The target is a lactoylglutathione lyase from Bacilli, an enzyme of the family that helps detoxify methylglyoxal. The site considered here spans several beta strands and neighbouring loops.

Target sequence, possibly a single domain: MVYIIQKLGQVMLYVNDQAGAVSFWTEKAGFVVIAEEDHGQGMRSIEIAPAAQSATTLVLHNKELVAKMSPELNLGTPSLMFFADDVERLYAEFTEKGITVGELVDLPMGKVFNFADDEGNYFAVLEKN

Starting binder, a helical minibinder of 63 residues: NNLTPEEREEYVEVTLEEIEKFMKKIEKQLEELDEDDEESIIKVPPTIHQAQFLIDILYMILQ

The target's strands contribute Met81, Val105, Leu107, Val112, Asn114, Tyr122 and Ala124 to the site, and its loops add Ser79, Thr100, Val101, Gly102, Glu103, Pro108 and Met109. All structures and binding effects here are computed predictions, and experiments might show otherwise. Each variant is made from the current lead, initially the starting binder, which the prediction cannot place reliably on the target.

What does Thr15Ile/Ile57Tyr do, with one mutation in each of the binder's two helices? Neither old residue has contacts that can be trusted.

Result: Predicted affinity decreases, and the starting binder stays. The variant has no dependable placement either, so contacts cannot explain the loss.

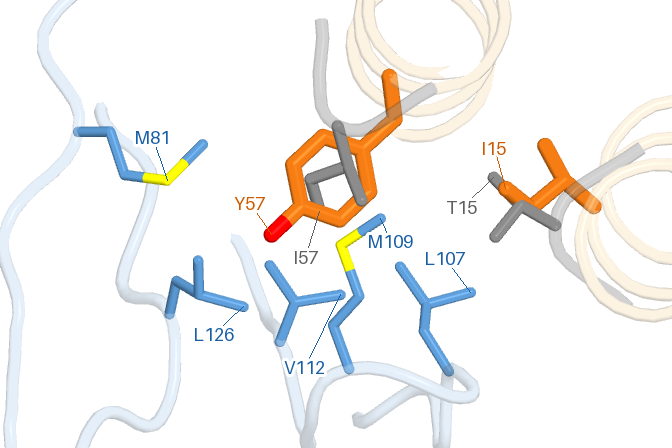
Thr15Ile/Ile57Tyr, with old side chains in gray, new ones in orange, and target Met81, Leu107, Met109, Val112 and Leu126 in blue. Throughout, dashed lines are the polar contacts of just the one model drawn; some don't hold up in repeat predictions, and the text doesn't count them.

How does Pro46Thr/His49Gln fare? It replaces two ring-containing residues of helix 2, their partners unknown, with open polar side chains.

Result: Predicted affinity is about the same, and the pair is not kept. The binder's position remains uncertain.

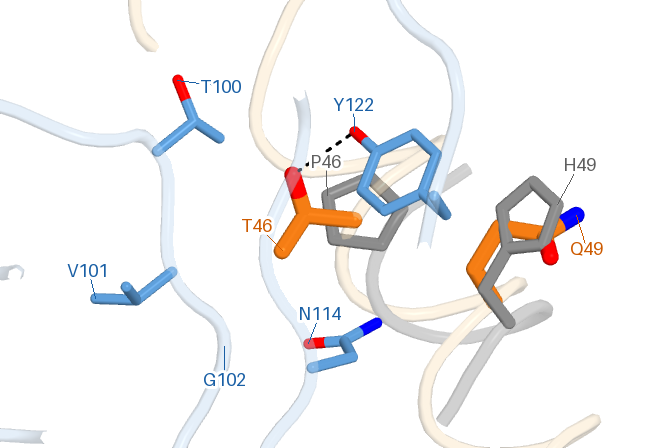
Pro46Thr/His49Gln beside target Thr100, Val101, Gly102, Asn114 and Tyr122.

What follows from Pro46Leu/Ile61Thr, which adds hydrophobic bulk early in helix 2 and removes some near its end? Neither position has an established contact.

Result: This variant comes out behind in the prediction and is dropped. No reliable complex is available to suggest why.

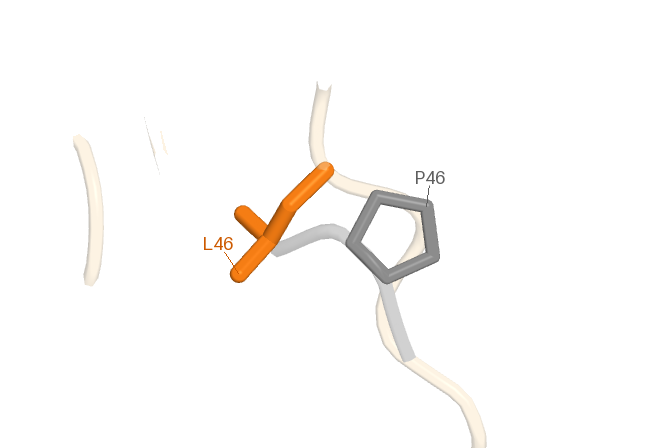
Pro46Leu, with the old binder laid onto the new pose and no target residue near enough to draw.

What happens with Phe53Tyr/Leu54Asp, which brings a hydroxyl and a negative charge to two hydrophobic positions of helix 2 with no known partners?

Result: The pair is predicted to weaken binding and is discarded, with the placement still unresolved. Aspartate is generally unfavorable in mid-helix, which may contribute, but its effect is not isolated.

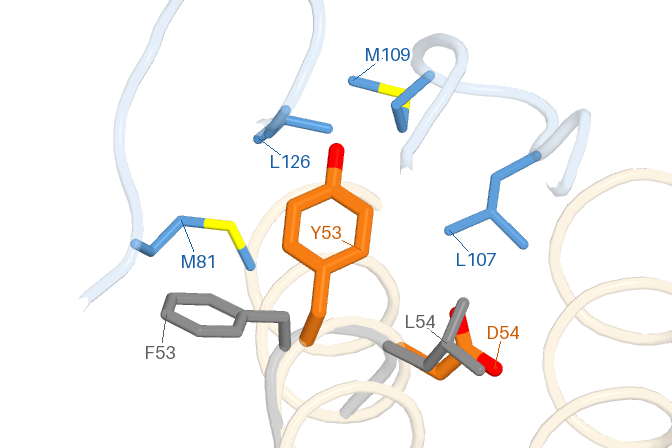
Phe53Tyr/Leu54Asp near target Met81, Leu107, Met109 and Leu126, with the old binder laid onto the new pose.

How does the binder respond to Phe22Arg/Lys25Arg, which puts arginines at two helix 1 positions whose contacts are undefined?

Result: Predicted binding hardly changes, and no trustworthy arrangement emerges. The starting binder remains the current lead.

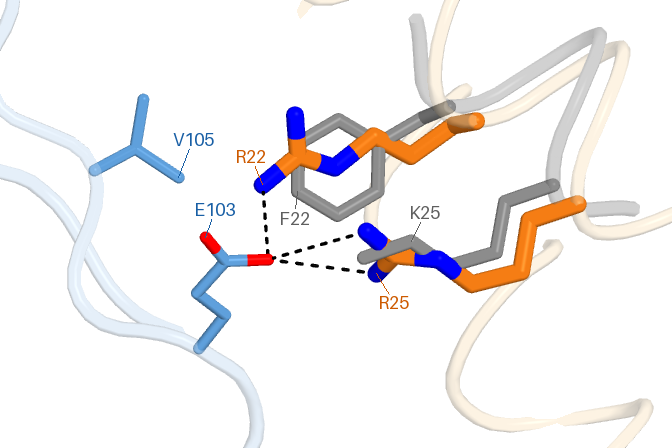
Phe22Arg/Lys25Arg with target Glu103 and Val105.

What is the effect of Phe53Thr/Asp56Glu in helix 2? An aromatic ring gives way to a small hydroxyl-bearing side chain and an acid grows by one carbon, again with no prior contacts to go on.

Result: Predicted affinity increases, and this variant becomes the current lead. The binder now has a defined position, with Thr53 hydrogen bonding to target Asn114 and Glu56 to target Ser79. Threonine may suit a polar spot where phenylalanine and tyrosine are too bulky, and glutamate reaches farther than aspartate. Either mutation, or both, could be responsible.

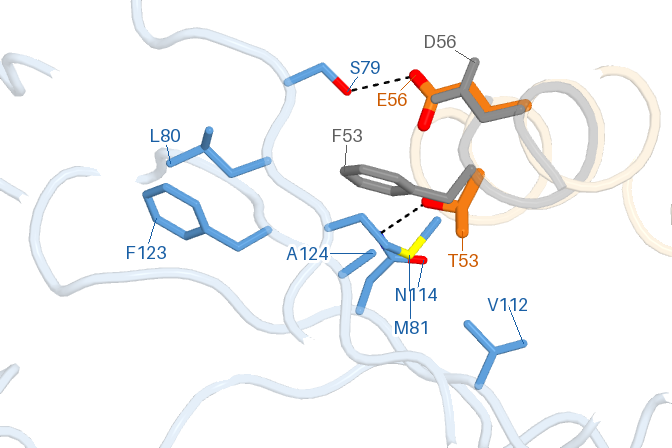
Phe53Thr/Asp56Glu among target residues including Ser79, Met81, Val112, Asn114 and Ala124.

What does Glu18Asp/His49Asn do? Binder Glu18, in helix 1, lies against target Val105 and Leu107, while His49, in helix 2, rests on target Tyr122.

Result: Predicted affinity is far lower, and the variant is rejected. The binder loses its defined position. Aspartate may be too short to cover the hydrophobic pair as glutamate's carbon chain does, though this variant alone cannot separate the two mutations.

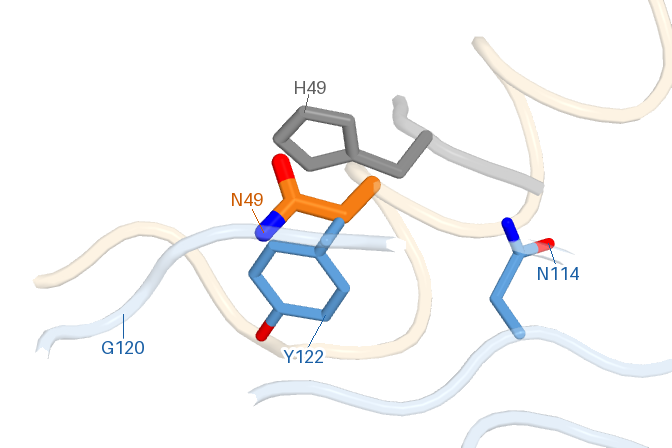
His49Asn near target Asn114, Gly120 and Tyr122, with the variant laid onto the earlier design's pose.

How does Pro45Arg/Gln63Asn compare with the current lead? Neither Pro45 in helix 2 nor Gln63 at the binder's tail touches the target consistently.

Result: The two come out about level in the prediction, so the lead stays. The new residues also make no lasting contact, which probably explains the indifference.

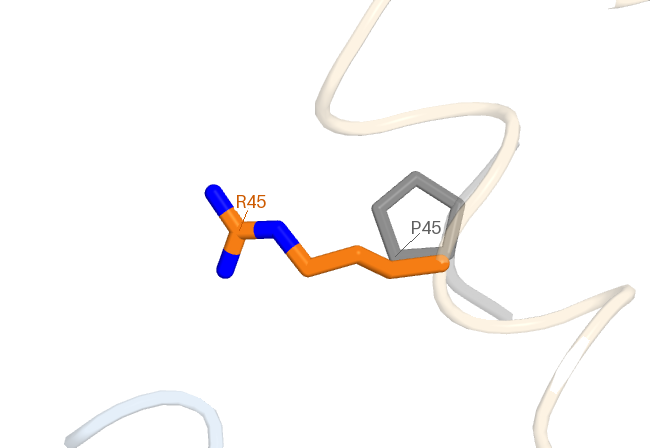
Pro45Arg, with no target residue close enough to be shown.

What happens with Phe22Arg/Glu56Lys? Binder Phe22 sits against target Glu103 and Val105, and Glu56, whose charge is reversed here, hydrogen bonds to target Ser79.

Result: Predicted affinity is essentially unchanged, and neither mutation is kept. Arg22 forms a salt bridge with target Glu103 while binder Lys21 loses its own, so one bridge may simply replace another. Lys56 still bonds to Ser79, whose hydroxyl can partner either charge. Binder Pro45 also meets target Tyr122, and binder Gln50 bonds to the Glu103 backbone, without net benefit.

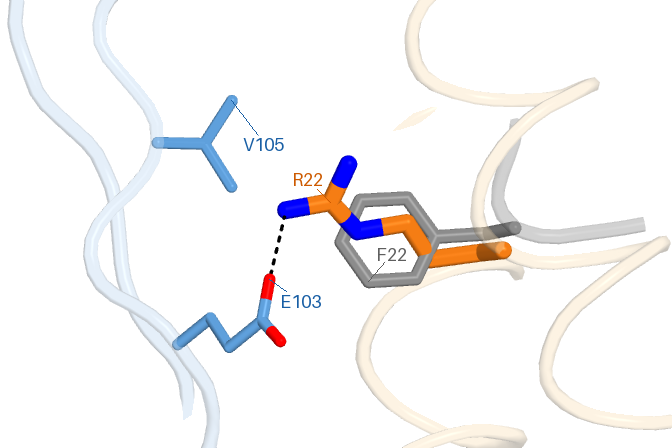
Phe22Arg next to target Glu103 and Val105.

What follows from Phe22Ile/Gln50Tyr? The first mutation shrinks the side chain covering target Glu103 and Val105, and the second enlarges a helix 2 residue lying against target Gly102.

Result: The pair is predicted to impair binding and is set aside. The binder can no longer be placed with confidence. Tyrosine may crowd the target backbone, or isoleucine may cover too little of the surface that phenylalanine occupies.

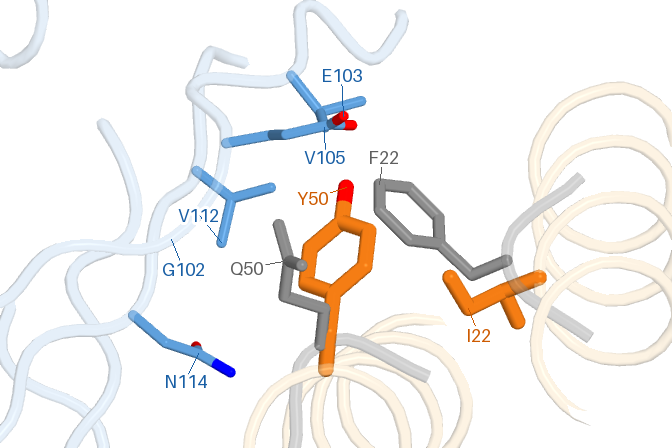
Phe22Ile/Gln50Tyr with target Gly102, Glu103, Val105, Val112 and Asn114.

What does Pro46Thr do on its own? In the current lead, binder Pro46 leans on target Tyr122.

Result: It is predicted to strengthen binding and is carried forward. Thr46 keeps the packing and adds hydrogen bonding to Tyr122, including through backbone. Binder Pro45 now touches Tyr122, while binder Gln50 bonds to the backbone of target Glu103 and contacts target Asn114. Threonine offers a hydroxyl and an amide hydrogen that proline lacks, a likely source of the gain. Its earlier appearance brings no benefit, perhaps because that binder is not yet seated or because it also carries His49Gln.

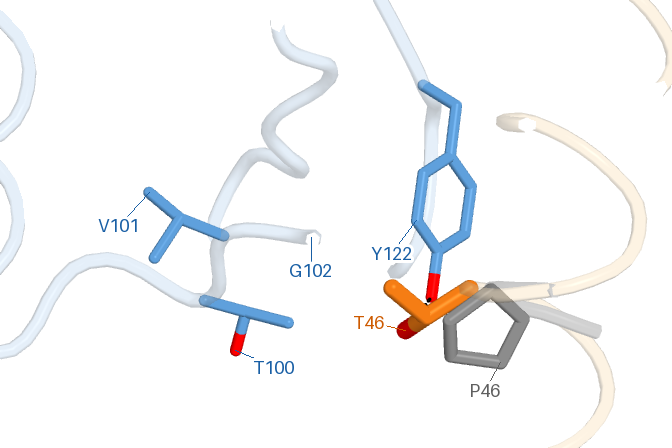
Pro46Thr beside target Thr100, Val101, Gly102 and Tyr122.

How does Lys21Arg/Pro45Lys fare? In this lead, Lys21 of helix 1 has no persistent partner, and Pro45 contacts target Tyr122.

Result: The variant comes out ahead in the prediction and becomes the current lead. Arg21 forms a salt bridge with target Glu103, whereas Lys45 only grazes Tyr122 and binder Glu56 loses its bond to target Ser79. Arginine's broad charged group pairs well with a carboxylate, making the bridge a plausible cause, though removing a helical proline could also help.

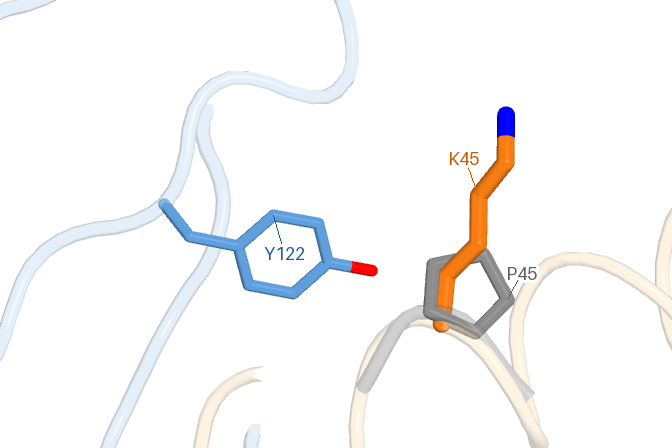
Pro45Lys with target Tyr122.

What is the effect of the two aromatic residues in Glu18Trp/Thr46Phe? Binder Glu18 covers target Val105 and Leu107, and Thr46 both touches and hydrogen bonds to target Tyr122.

Result: Predicted affinity stays about where it is, and so the lead is retained. Trp18 covers the same pair. Phe46 spreads over target Thr100, Val101, Gly102, Asn114, Phe115 and Tyr122 but gives up the hydrogen bond. Packing is also lost between binder Gln50 and target Glu103, and between binder Leu54 and target Leu107. The added surface may merely offset these losses.

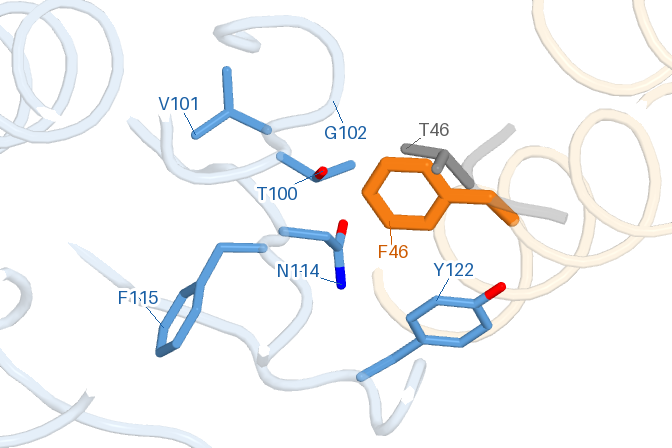
Thr46Phe among target Thr100, Val101, Gly102, Asn114, Phe115 and Tyr122.

What happens with Glu20Asp, which shortens a helix 1 acid that has no regular contact with the target?

Result: Predicted binding is much the same, and the mutation is not adopted. Asp20 finds no partner either, consistent with a position outside the interface.

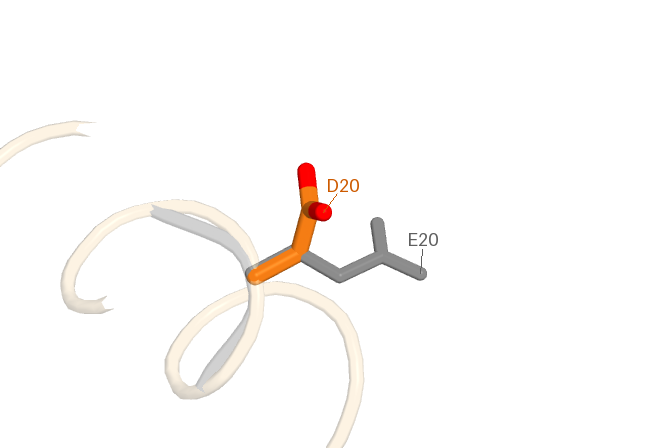
Glu20Asp, with no target residue within drawing range.

How does Gln50Met/Ile57Leu compare? Binder Gln50 fits against target Gly102, Glu103 and Asn114 and bonds to the Glu103 backbone, while Ile57 nestles among target Leu107, Met109 and Val112.

Result: Predicted affinity decreases, and the lead stands. Met50 contacts target Val105, Val112, Phe113 and Asn114 but lacks the amide that can bond to backbone. Leu57 keeps Val112 and meets target Met81, leaving Leu107 and Met109. The missing hydrogen bond, the shifted packing or both may account for the decline.

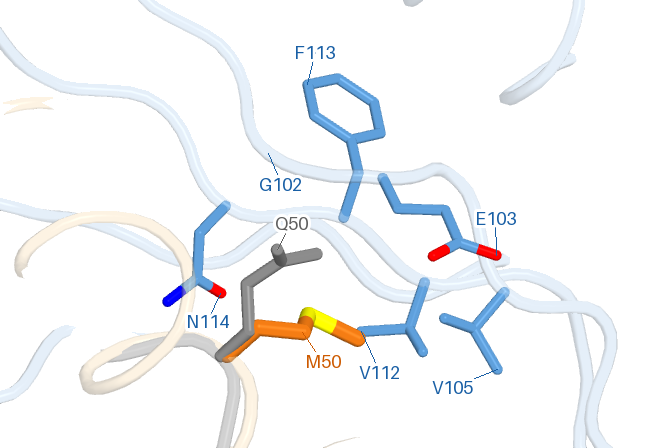
Gln50Met with target Gly102, Glu103, Val105, Val112, Phe113 and Asn114.

What does Val12Ser/Met60Tyr do? Val12 in helix 1 makes no sustained target contact, and Met60 in helix 2 just brushes target Met81.

Result: The pair is predicted to improve binding, and both mutations join the lead. Ser12 remains without a partner, and Tyr60 lightly touches target Met109. An aromatic ring can pair favorably with methionine, but so faint a contact does not explain the gain.

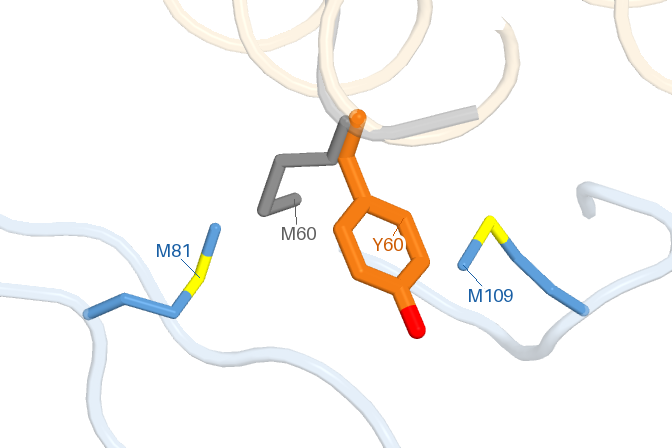
Met60Tyr near target Met81 and Met109.

What follows from Arg21Tyr/Ile57Tyr? Binder Arg21 holds a salt bridge with target Glu103, and Ile57 contacts target Leu107, Met109 and Val112.

Result: This variant comes out behind in the prediction and is not kept. Tyr21 touches and hydrogen bonds to Glu103 but offers no opposite charge. Tyr57 retains Leu107 and Met109 while losing Val112, and binder Ile61 parts from Met109. Both the lost charge pairing and a poorly fitting ring at position 57 are plausible causes.

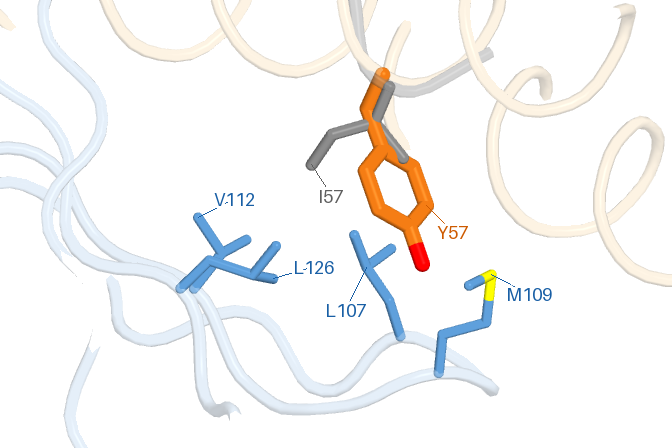
Ile57Tyr beside target Leu107, Met109, Val112 and Leu126.

How does the binder respond to Arg8Gln/Val14Glu, which makes helix 1 more negative? Arg8 has no stable target partner, and Val14 rests on target Pro108.

Result: Predicted affinity is higher, making this the current lead. Gln8 still has no partner and Glu14 still rests on Pro108, so the contacts leave the gain unexplained. Glutamate's greater preference for helices or the altered charge might contribute.

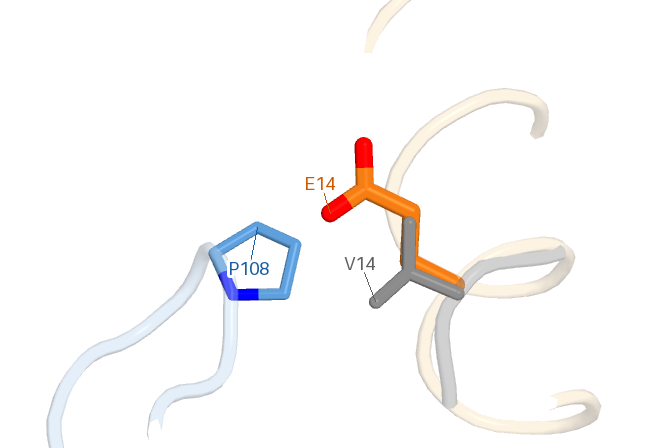
Val14Glu with target Pro108.

What does His49Asn do by itself, replacing the binder histidine that lies against target Tyr122?

Result: Predicted affinity is about the same, and histidine stays. Asn49 preserves the Tyr122 contact and adds a backbone hydrogen bond with target Asn114. Binder Thr46 gains a backbone bond with Tyr122 and binder Thr53 meets target Ala124, yet these additions bring no evident advantage. This tolerance points to Glu18Asp as the likelier cause of the large loss with Glu18Asp/His49Asn, although the surrounding sequence differs.

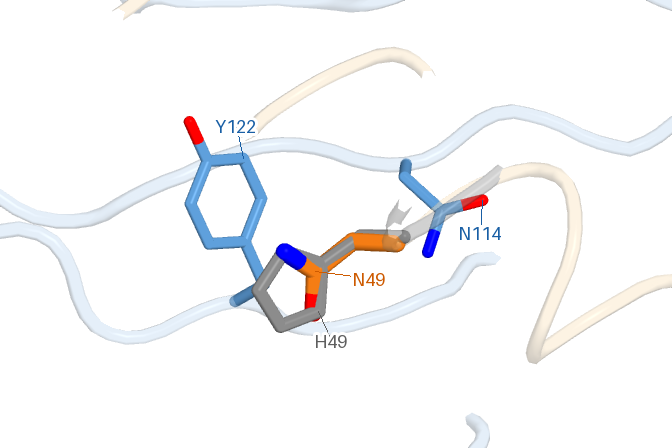
His49Asn next to target Asn114 and Tyr122.

The best design overall carries Arg8Gln/Val12Ser/Val14Glu/Lys21Arg/Pro45Lys/Pro46Thr/Phe53Thr/Asp56Glu/Met60Tyr. It comes out far ahead of the starting binder in the prediction, with a confidently modelled interface.

Final sequence: NNLTPEEQEEYSEETLEEIERFMKKIEKQLEELDEDDEESIIKVKTTIHQAQTLIEILYYILQ

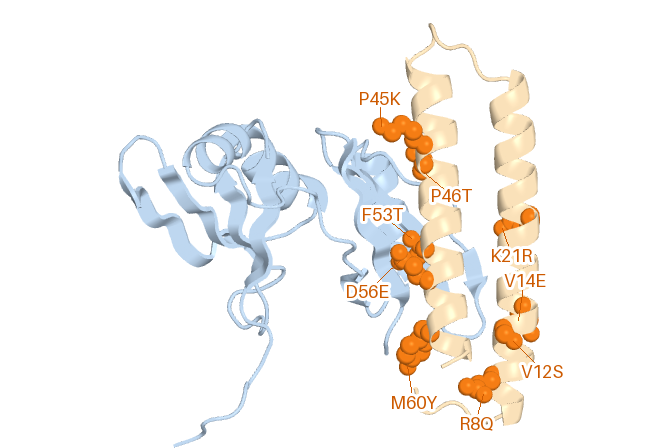
The whole final complex, with the target in pale blue, the binder in pale orange and side chains that differ from the start as orange spheres.

For this target, the predictions favor a helix 2 that is polar along one stretch and hydrophobic along the next. In the polar stretch, binder Thr46 hydrogen bonds to target Tyr122, with His49 lying against the same residue and asparagine an acceptable substitute at 49. Binder Gln50 bonds to the backbone of target Glu103, and the small Thr53 to target Asn114. Binder Glu56 reaches target Ser79 again in the final model, though its charge seems less important. In the hydrophobic stretch, binder Leu54, Ile57, Tyr60 and Ile61 together cover target Met81, Leu107, Met109 and Val112.

On helix 1, the predictions favor positive charge facing target Glu103, supplied by Arg21 and Lys25. They also favor side chains long enough to cover target Val105 and Leu107, as binder Glu18 and Phe22 do between them. Binder Tyr11 and Glu14 complete the interface at the target loop around Pro108.

The predictions argue against a short aspartate at binder position 18, a loss of positive charge at 21, methionine or tyrosine at 50, and leucine or tyrosine at 57, although each warning rests on paired mutations. They also give little reason to add contacts for their own sake, since several variants gain new ones with no rise in predicted affinity.